Side-chain changes in a minibinder for a Leuconostoc decarboxylase family protein

The target, a carboxymuconolactone decarboxylase family protein from Leuconostoc suionicum: MNNYKNGKQIREKVIGKEKSQAISDSLADIAPIIDEKILSAFDEVQKRNVISLKQREMLTLTSLATQGDTSNQLELHIRASLNIGLTKEEIVEVFVHCLPYIGFPKTLNAIAVTKKVFANSK

The starting binder, 84 residues long: GKFKHKFKGSDNMSKMATVVLNWIDADDAVENGEDPDEVLQDYEDFLEEVAENVDDDDALADMLYQLMAILLSELEDAVEEAKQ

The predicted pose of the binder on its target:
Amino acid sequence: MNNYKNGKQIREKVIGKEKSQAISDSLADIAPIIDEKILSAFDEVQKRNVISLKQREMLTLTSLATQGDTSNQLELHIRASLNIGLTKEEIVEVFVHCLPYIGFPKTLNAIAVTKKVFANSK
Amino acid sequence: GKFKHKFKGSDNMSKMATVVLNWIDADDAVENGEDPDEVLQDYEDFLEEVAENVDDDDALADMLYQLMAILLSELEDAVEEAKQ
């Protein structure tokens, strides 16, 4: 399954091998086809070369902050952003940029998660 | 300790970014056992410098002041918890 293997490599690059494997393991007994479809979607994203992985992560962070009540996924994607080479300054800039558009409650929640991730990423 | 993130020029967005980055560093410093009163004083001094340089004609000025007040309050709470 070339799309599955390629998608797994992309997910590993974005969120790290340990977290990627934990997702696959958590689905292995319950819904293995769901992990396969997730990894195939990652491969399809690679084939679309219009924007970079860094740009995609910045869009993901923006979407999660805007939705709110997304702290677990936001933590995962802030960590992923660091893994793929976004700087701490760039990650904070995403949320500061959002402030006039999404307001303080959602922005401060995103900043609190960012603080937590930065404290643990050494 | 002085904070390493510096704002440039009169741009209030840059000031917002440095306010957040230095707040993260201040909170981490308290959590890692640096003197909480000294960390708080250093952050207050930094915020005073920001306040002296705010572009009050800019549409984001009120938002910057509110961000500063909120993050200072968060740090004050963290400092009180560290002393307990």

The site is a helical surface where the target's nonpolar Val92, Val96, Leu99, Pro100, Phe104, Leu108, Ile111 and Phe118 lie alongside the polar Glu89, Glu93, His97 and Lys115. The binder's first helix runs from Met13, against target Val96 and His97, to Asp27, which forms a salt bridge with target Lys115. Its third helix covers the target's Pro100, Phe104 and Leu108.

Nothing here is measured in a lab: both the structures and the effect of each change are computer predictions. Each mutant is built on and compared with the working design, the best one so far. All replacements are in the binder.

What happens when Gln66Glu and Leu71Trp are made in the third helix?

Result: The pair is computed to be unfavorable. Glu66 lies against target Phe104 as the glutamine does. Leu71 only grazes target Leu108, whereas Trp71 packs against it and Ile111. Binder Glu31 gains a salt bridge to target Lys115, but binder Trp23 loses target Ile111 and binder Leu60 loses target Pro100. The large ring may be displacing other packing.

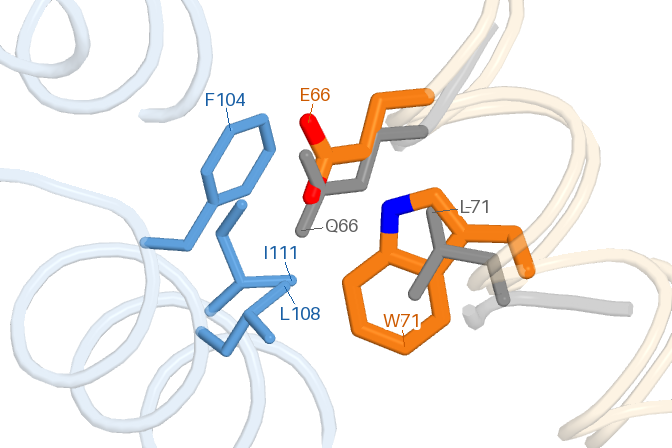
Leu71Trp and Gln66Glu by target Phe104, Leu108 and Ile111, with old side chains gray, new ones orange and target residues blue. Here and below, any dashes link polar atoms that lie close in one sampled model; some don't hold up in repeat predictions, and the text doesn't count them.

How do Met13Tyr and Leu21Tyr fare in the first helix?

Result: This mutant is computed to be strongly unfavorable. Tyr13 keeps the methionine's contacts with target Val96 and His97 and adds Pro100. Tyr21 keeps the leucine's contacts with target Glu89 and Val92 and adds Lys88. The wider contact does not explain the decline, though rigid rings may fit less well than aliphatic chains.

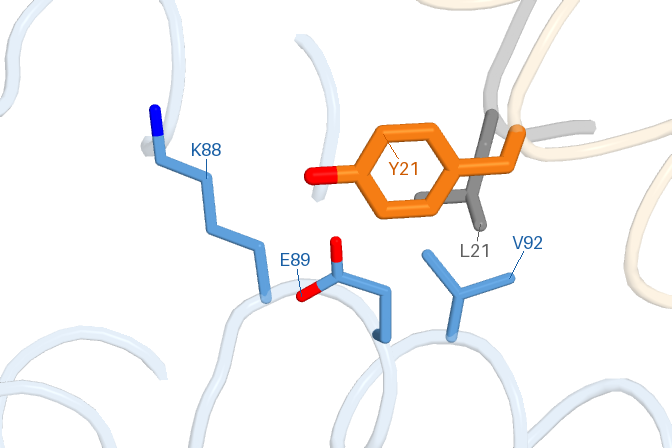
Leu21Tyr by target Lys88, Glu89 and Val92.

What follows from Ala17Val with Ile70Tyr?

Result: The effect is computed to be about neutral. In the first helix, Val17 packs against target Val92, Glu93 and Val96, which alanine only brushes. In the third, Tyr70 covers target Phe104 and Leu108 as isoleucine does. Both positions seem to have some room to spare.

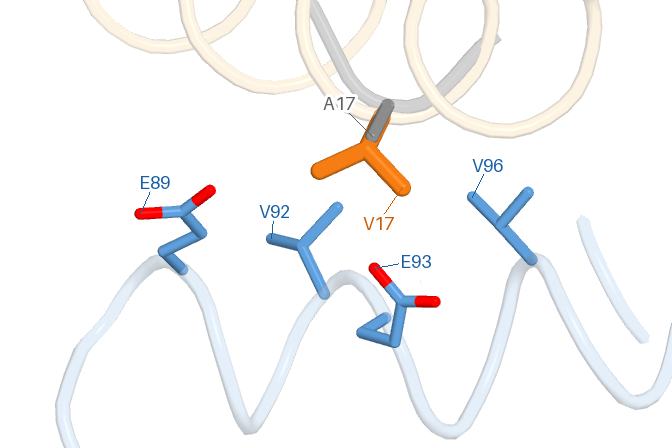
Ala17Val by target Val92, Glu93 and Val96.

What about the loop replacement His5Arg together with Ala17Ser?

Result: Little change is computed. Arg5 turns a faint contact with target Glu89 into a salt bridge, and Ser17 hydrogen-bonds to target Glu93, which alanine's methyl cannot do. Binder Asp28 also pairs with target Lys122. Such bonds may gain little because these groups already interact well with water.

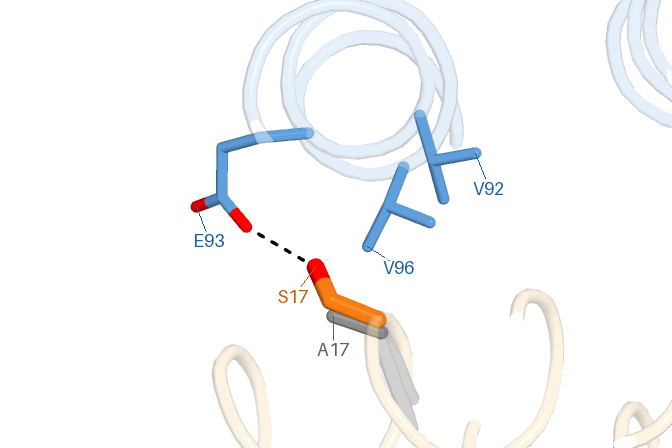
Ala17Ser by target Val92, Glu93 and Val96.

How does Trp23Phe combine with Gln66Glu?

Result: The combination is computed to be favorable, and it becomes the working design. Trp23, in the first helix, packs against target Ile111 and Lys115, while the smaller Phe23 only skims Lys115. Glu66 stays on target Phe104. The contacts do not account for the gain, and neither replacement can be credited alone. Since Glu66 is acceptable here, Trp71 is the likelier cause of the first mutant's decline.

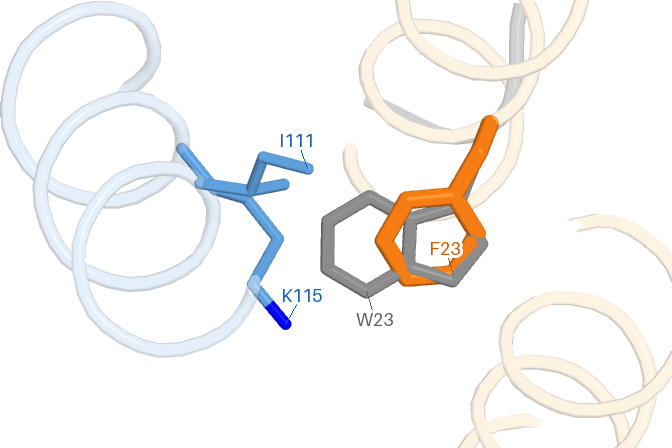
Trp23Phe by target Ile111 and Lys115.

What is the effect of Ile24Val and Glu66Asp?

Result: Shortening both side chains by one carbon is computed to be unfavorable. Val24, in the first helix, still meets target Lys115 and Phe118, and Asp66 still meets target Phe104. With the partners unchanged, the cause is unclear. Both new residues may pack more loosely, and both generally favor helices less.

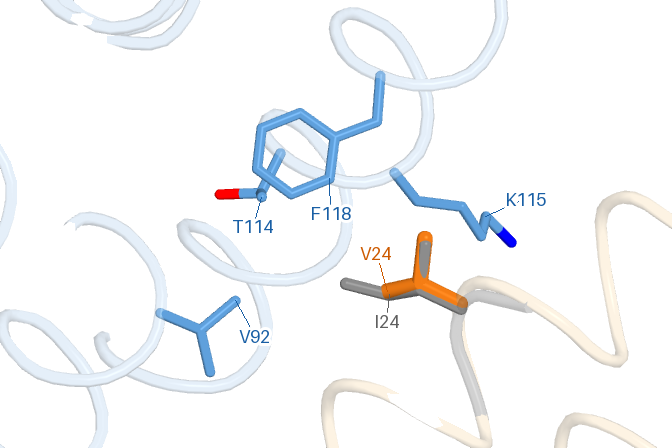
Ile24Val by target Val92, Lys115 and Phe118.

How does the binder respond to Met16Phe and Ile70Ala?

Result: The response is computed to be strongly unfavorable. Phe16, in the first helix, reaches target Leu99 as well as the methionine's partner Val96. Ala70 keeps target Leu108 but loses Phe104. Although binder Phe23 gains target Ile111, binder Met13 comes off target Val96 and His97, and binder Leu60 off target Pro100. The ring may disturb its neighbors, while alanine probably leaves nonpolar surface uncovered.

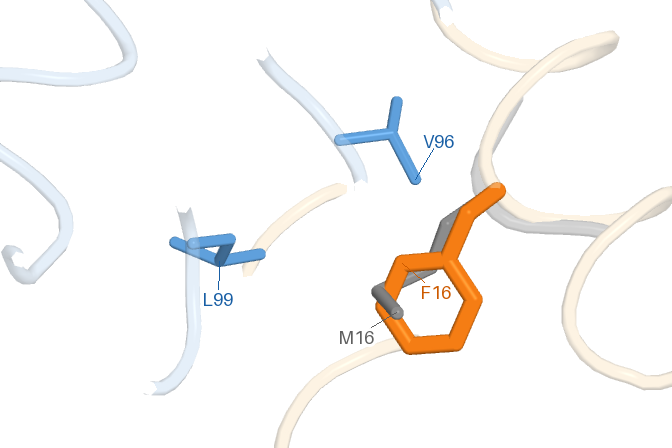
Met16Phe by target Val96 and Leu99.

What if Ile24Val is paired with Leu60Met?

Result: This pairing is computed to be unfavorable. Met60, in the third helix, takes over the leucine's contact with target Pro100, and Val24 retains target Lys115 and Phe118. Two declines now share Val24, which suggests that isoleucine's extra carbon matters.

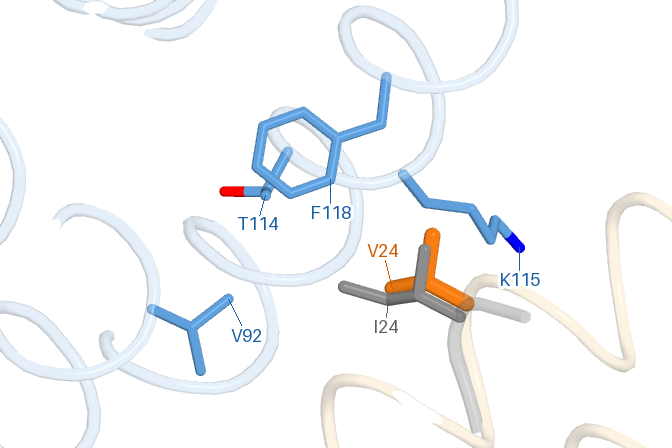
Ile24Val by target Thr114, Lys115 and Phe118.

And if Leu60Met is paired with Phe23Tyr?

Result: The computed outcome is roughly unchanged. Tyr23 packs against target Lys115 and hydrogen-bonds to it, where phenylalanine has only a glancing contact. Met60 stays on target Pro100, while binder Met13 loses target His97. Met60 appears tolerable, which strengthens the case against Val24.

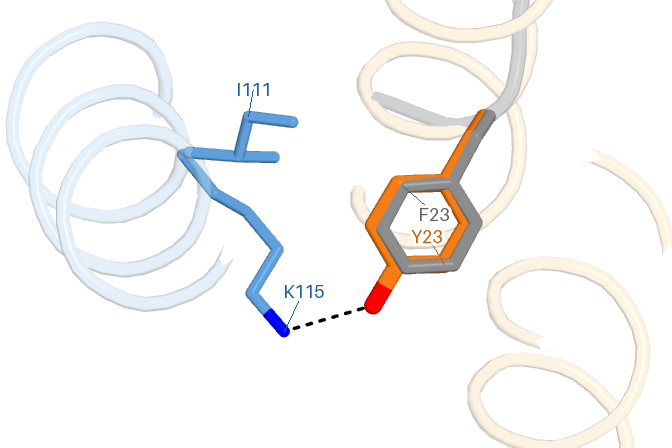
Phe23Tyr by target Ile111 and Lys115.

What do Leu21Ala and Glu66Val do?

Result: Together they are computed to be highly unfavorable. Leu21 packs against target Glu89 and Val92, but alanine only just reaches Val92. Val66 maintains the contact with target Phe104. Binder Ala17 settles on target Val96, while binder Ile24 loses target Lys115 and Phe118. Removing the leucine may unseat this stretch of helix, although Val66 could contribute.

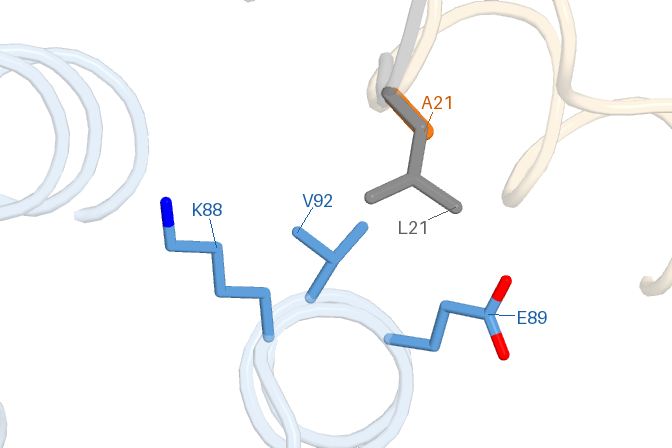
Leu21Ala by target Lys88, Glu89 and Val92.

How do Met13Thr and Ile24Met compare with the working design?

Result: They are computed to be unfavorable. Thr13 gives up the methionine's packing on target Val96 and His97 for light contact with Glu93 and Val96. Met24 adds target Val92 and Thr114 to the isoleucine's Lys115 and Phe118. A short, polar residue at 13 plausibly covers Val96 too poorly, but the part played by Met24 is unresolved.

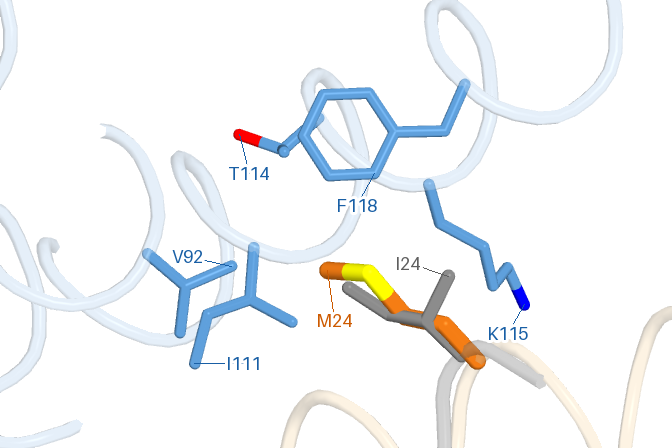
Ile24Met by target Val92, Thr114, Lys115 and Phe118.

What comes of Ala17Leu with Leu67Tyr?

Result: A strongly unfavorable effect is computed. The binder cannot be placed reliably, so no new contacts can be described. In the working design, Ala17 sits close to target Val92, Glu93 and Val96, and Leu67, in the third helix, rests on target Phe104. Either larger side chain might crowd the interface.

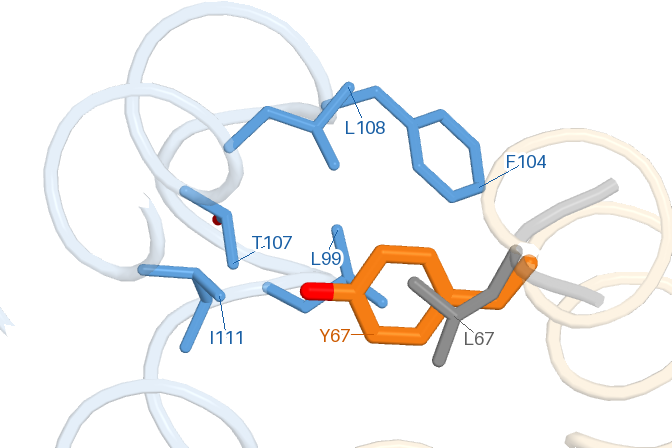
Leu67Tyr by target Leu99, Phe104 and Leu108.

How do Met16Tyr and Glu66Tyr affect the complex?

Result: The two tyrosines are computed to be very unfavorable. Met16 lies on target Val96 and Glu66 on target Phe104, but the mutant's position is too uncertain to show what replaces those contacts. Both mutants with a ring at 16 fare badly, hinting that this position needs a flexible chain, though each carries a second replacement.

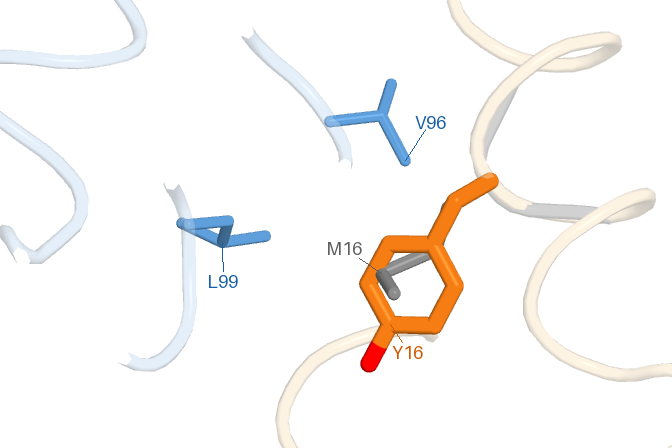
Met16Tyr by target Val96 and Leu99.

What happens with Met13Leu and Ala17Thr, one helical turn apart?

Result: This mutant is computed to be favorable and is carried forward as the working design. Leu13 keeps target Val96 and trades His97 for Glu93. Thr17 replaces alanine's light contacts with packing on target Val92 and Glu93 and a hydrogen bond to Glu93. Binder Met16 also gains target Leu99, and binder Leu21 gains target Lys88. Threonine offers both valine's packing and serine's hydroxyl, which may suit this mixed surface, but its contribution cannot be separated from that of Leu13.

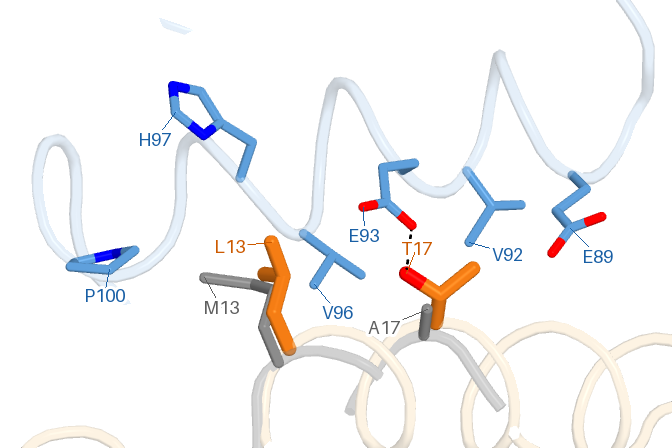
Met13Leu and Ala17Thr by target Val92, Glu93, Val96 and His97.

What is the outcome of Leu21Trp with Asp27Asn?

Result: It is computed to be strongly unfavorable, with no dependable model of the complex. Leu21 fits against target Lys88, Glu89 and Val92, where tryptophan may be too bulky. Asp27 pairs with target Lys115, and neutral asparagine cannot form that salt bridge. Either change could be responsible.

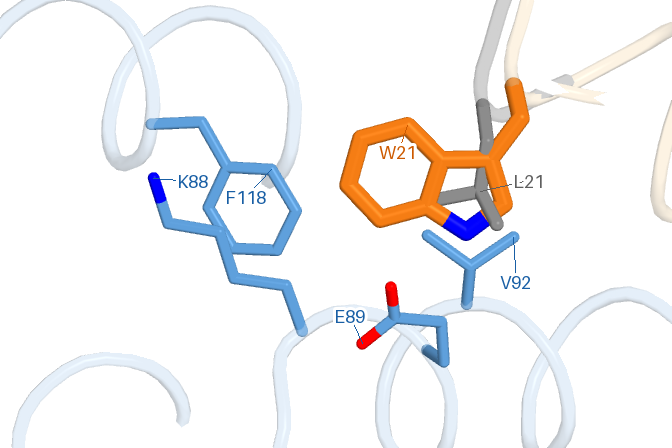
Leu21Trp by target Lys88, Glu89 and Val92.

What do Asp11Ser and Asn12Trp do where a loop enters the first helix?

Result: Their computed effect is about neutral. Neither original residue touches the target consistently, nor does Ser11. Trp12 brushes target Val96 and Pro100, while binder Thr17 loses its packing on target Glu93 and binder Leu60 loses target Pro100.

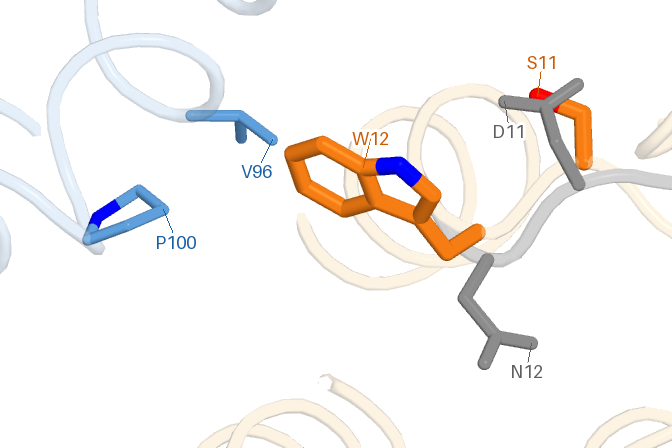
Asn12Trp and Asp11Ser by target Val96 and Pro100.

How does Asn12Trp fare with Glu52Ala, in the second helix?

Result: No clear difference is computed. Position 52 makes no lasting target contact with either side chain. Trp12, unlike asparagine, packs against target Pro100, but binder Leu60 again loses it. Binder Leu13 gains target His97, and binder Thr17 loses target Val92. The tryptophan seems to exchange one contact for another.

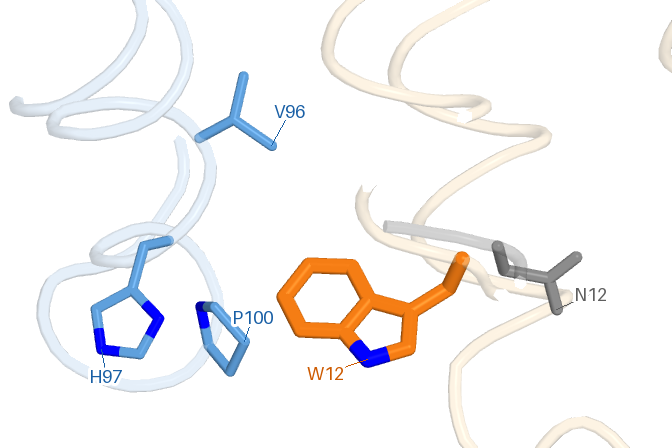
Asn12Trp by target Val96, His97 and Pro100.

The best design overall carries Met13Leu, Ala17Thr, Trp23Phe and Gln66Glu. It is computed to be much more favorable than the start, with a confidently predicted interface.

Its sequence: GKFKHKFKGSDNLSKMTTVVLNFIDADDAVENGEDPDEVLQDYEDFLEEVAENVDDDDALADMLYELMAILLSELEDAVEEAKQ

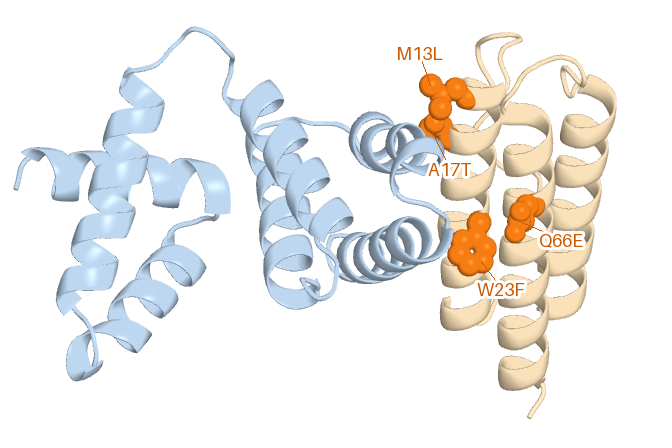
The final complex, with the target pale blue, the binder pale orange and side chains that differ from the start as orange spheres.

Because replacements come in pairs, preferences at single positions remain inferences. Along the binder's first helix, the predictions favor medium-sized nonpolar side chains: Leu13 and Met16 on target Val96, Val20 and Leu21 on target Val92, and Ile24 on target Lys115 and Phe118. Among them, position 17 suits a compact residue, with threonine able to both pack and hydrogen-bond to target Glu93. Phenylalanine or tyrosine serves at 23. At the helix's far end, binder Asp27 pairs with target Lys115, and binder Asp28 and Asn32 engage target Lys122.

On the third helix, the predictions favor nonpolar cover for the target's Pro100, Phe104 and Leu108, supplied by binder Leu60, Met63, Leu67 and Ile70, with Glu66 alongside Phe104. They disfavor mutants with rings at binder positions 13, 16, 21, 66, 67 or 71, shortened side chains at 13, 21, 24, 66 or 70, leucine at 17, or no charge at 27. Extra contacts at binder positions 5 and 12 bring no clear predicted gain.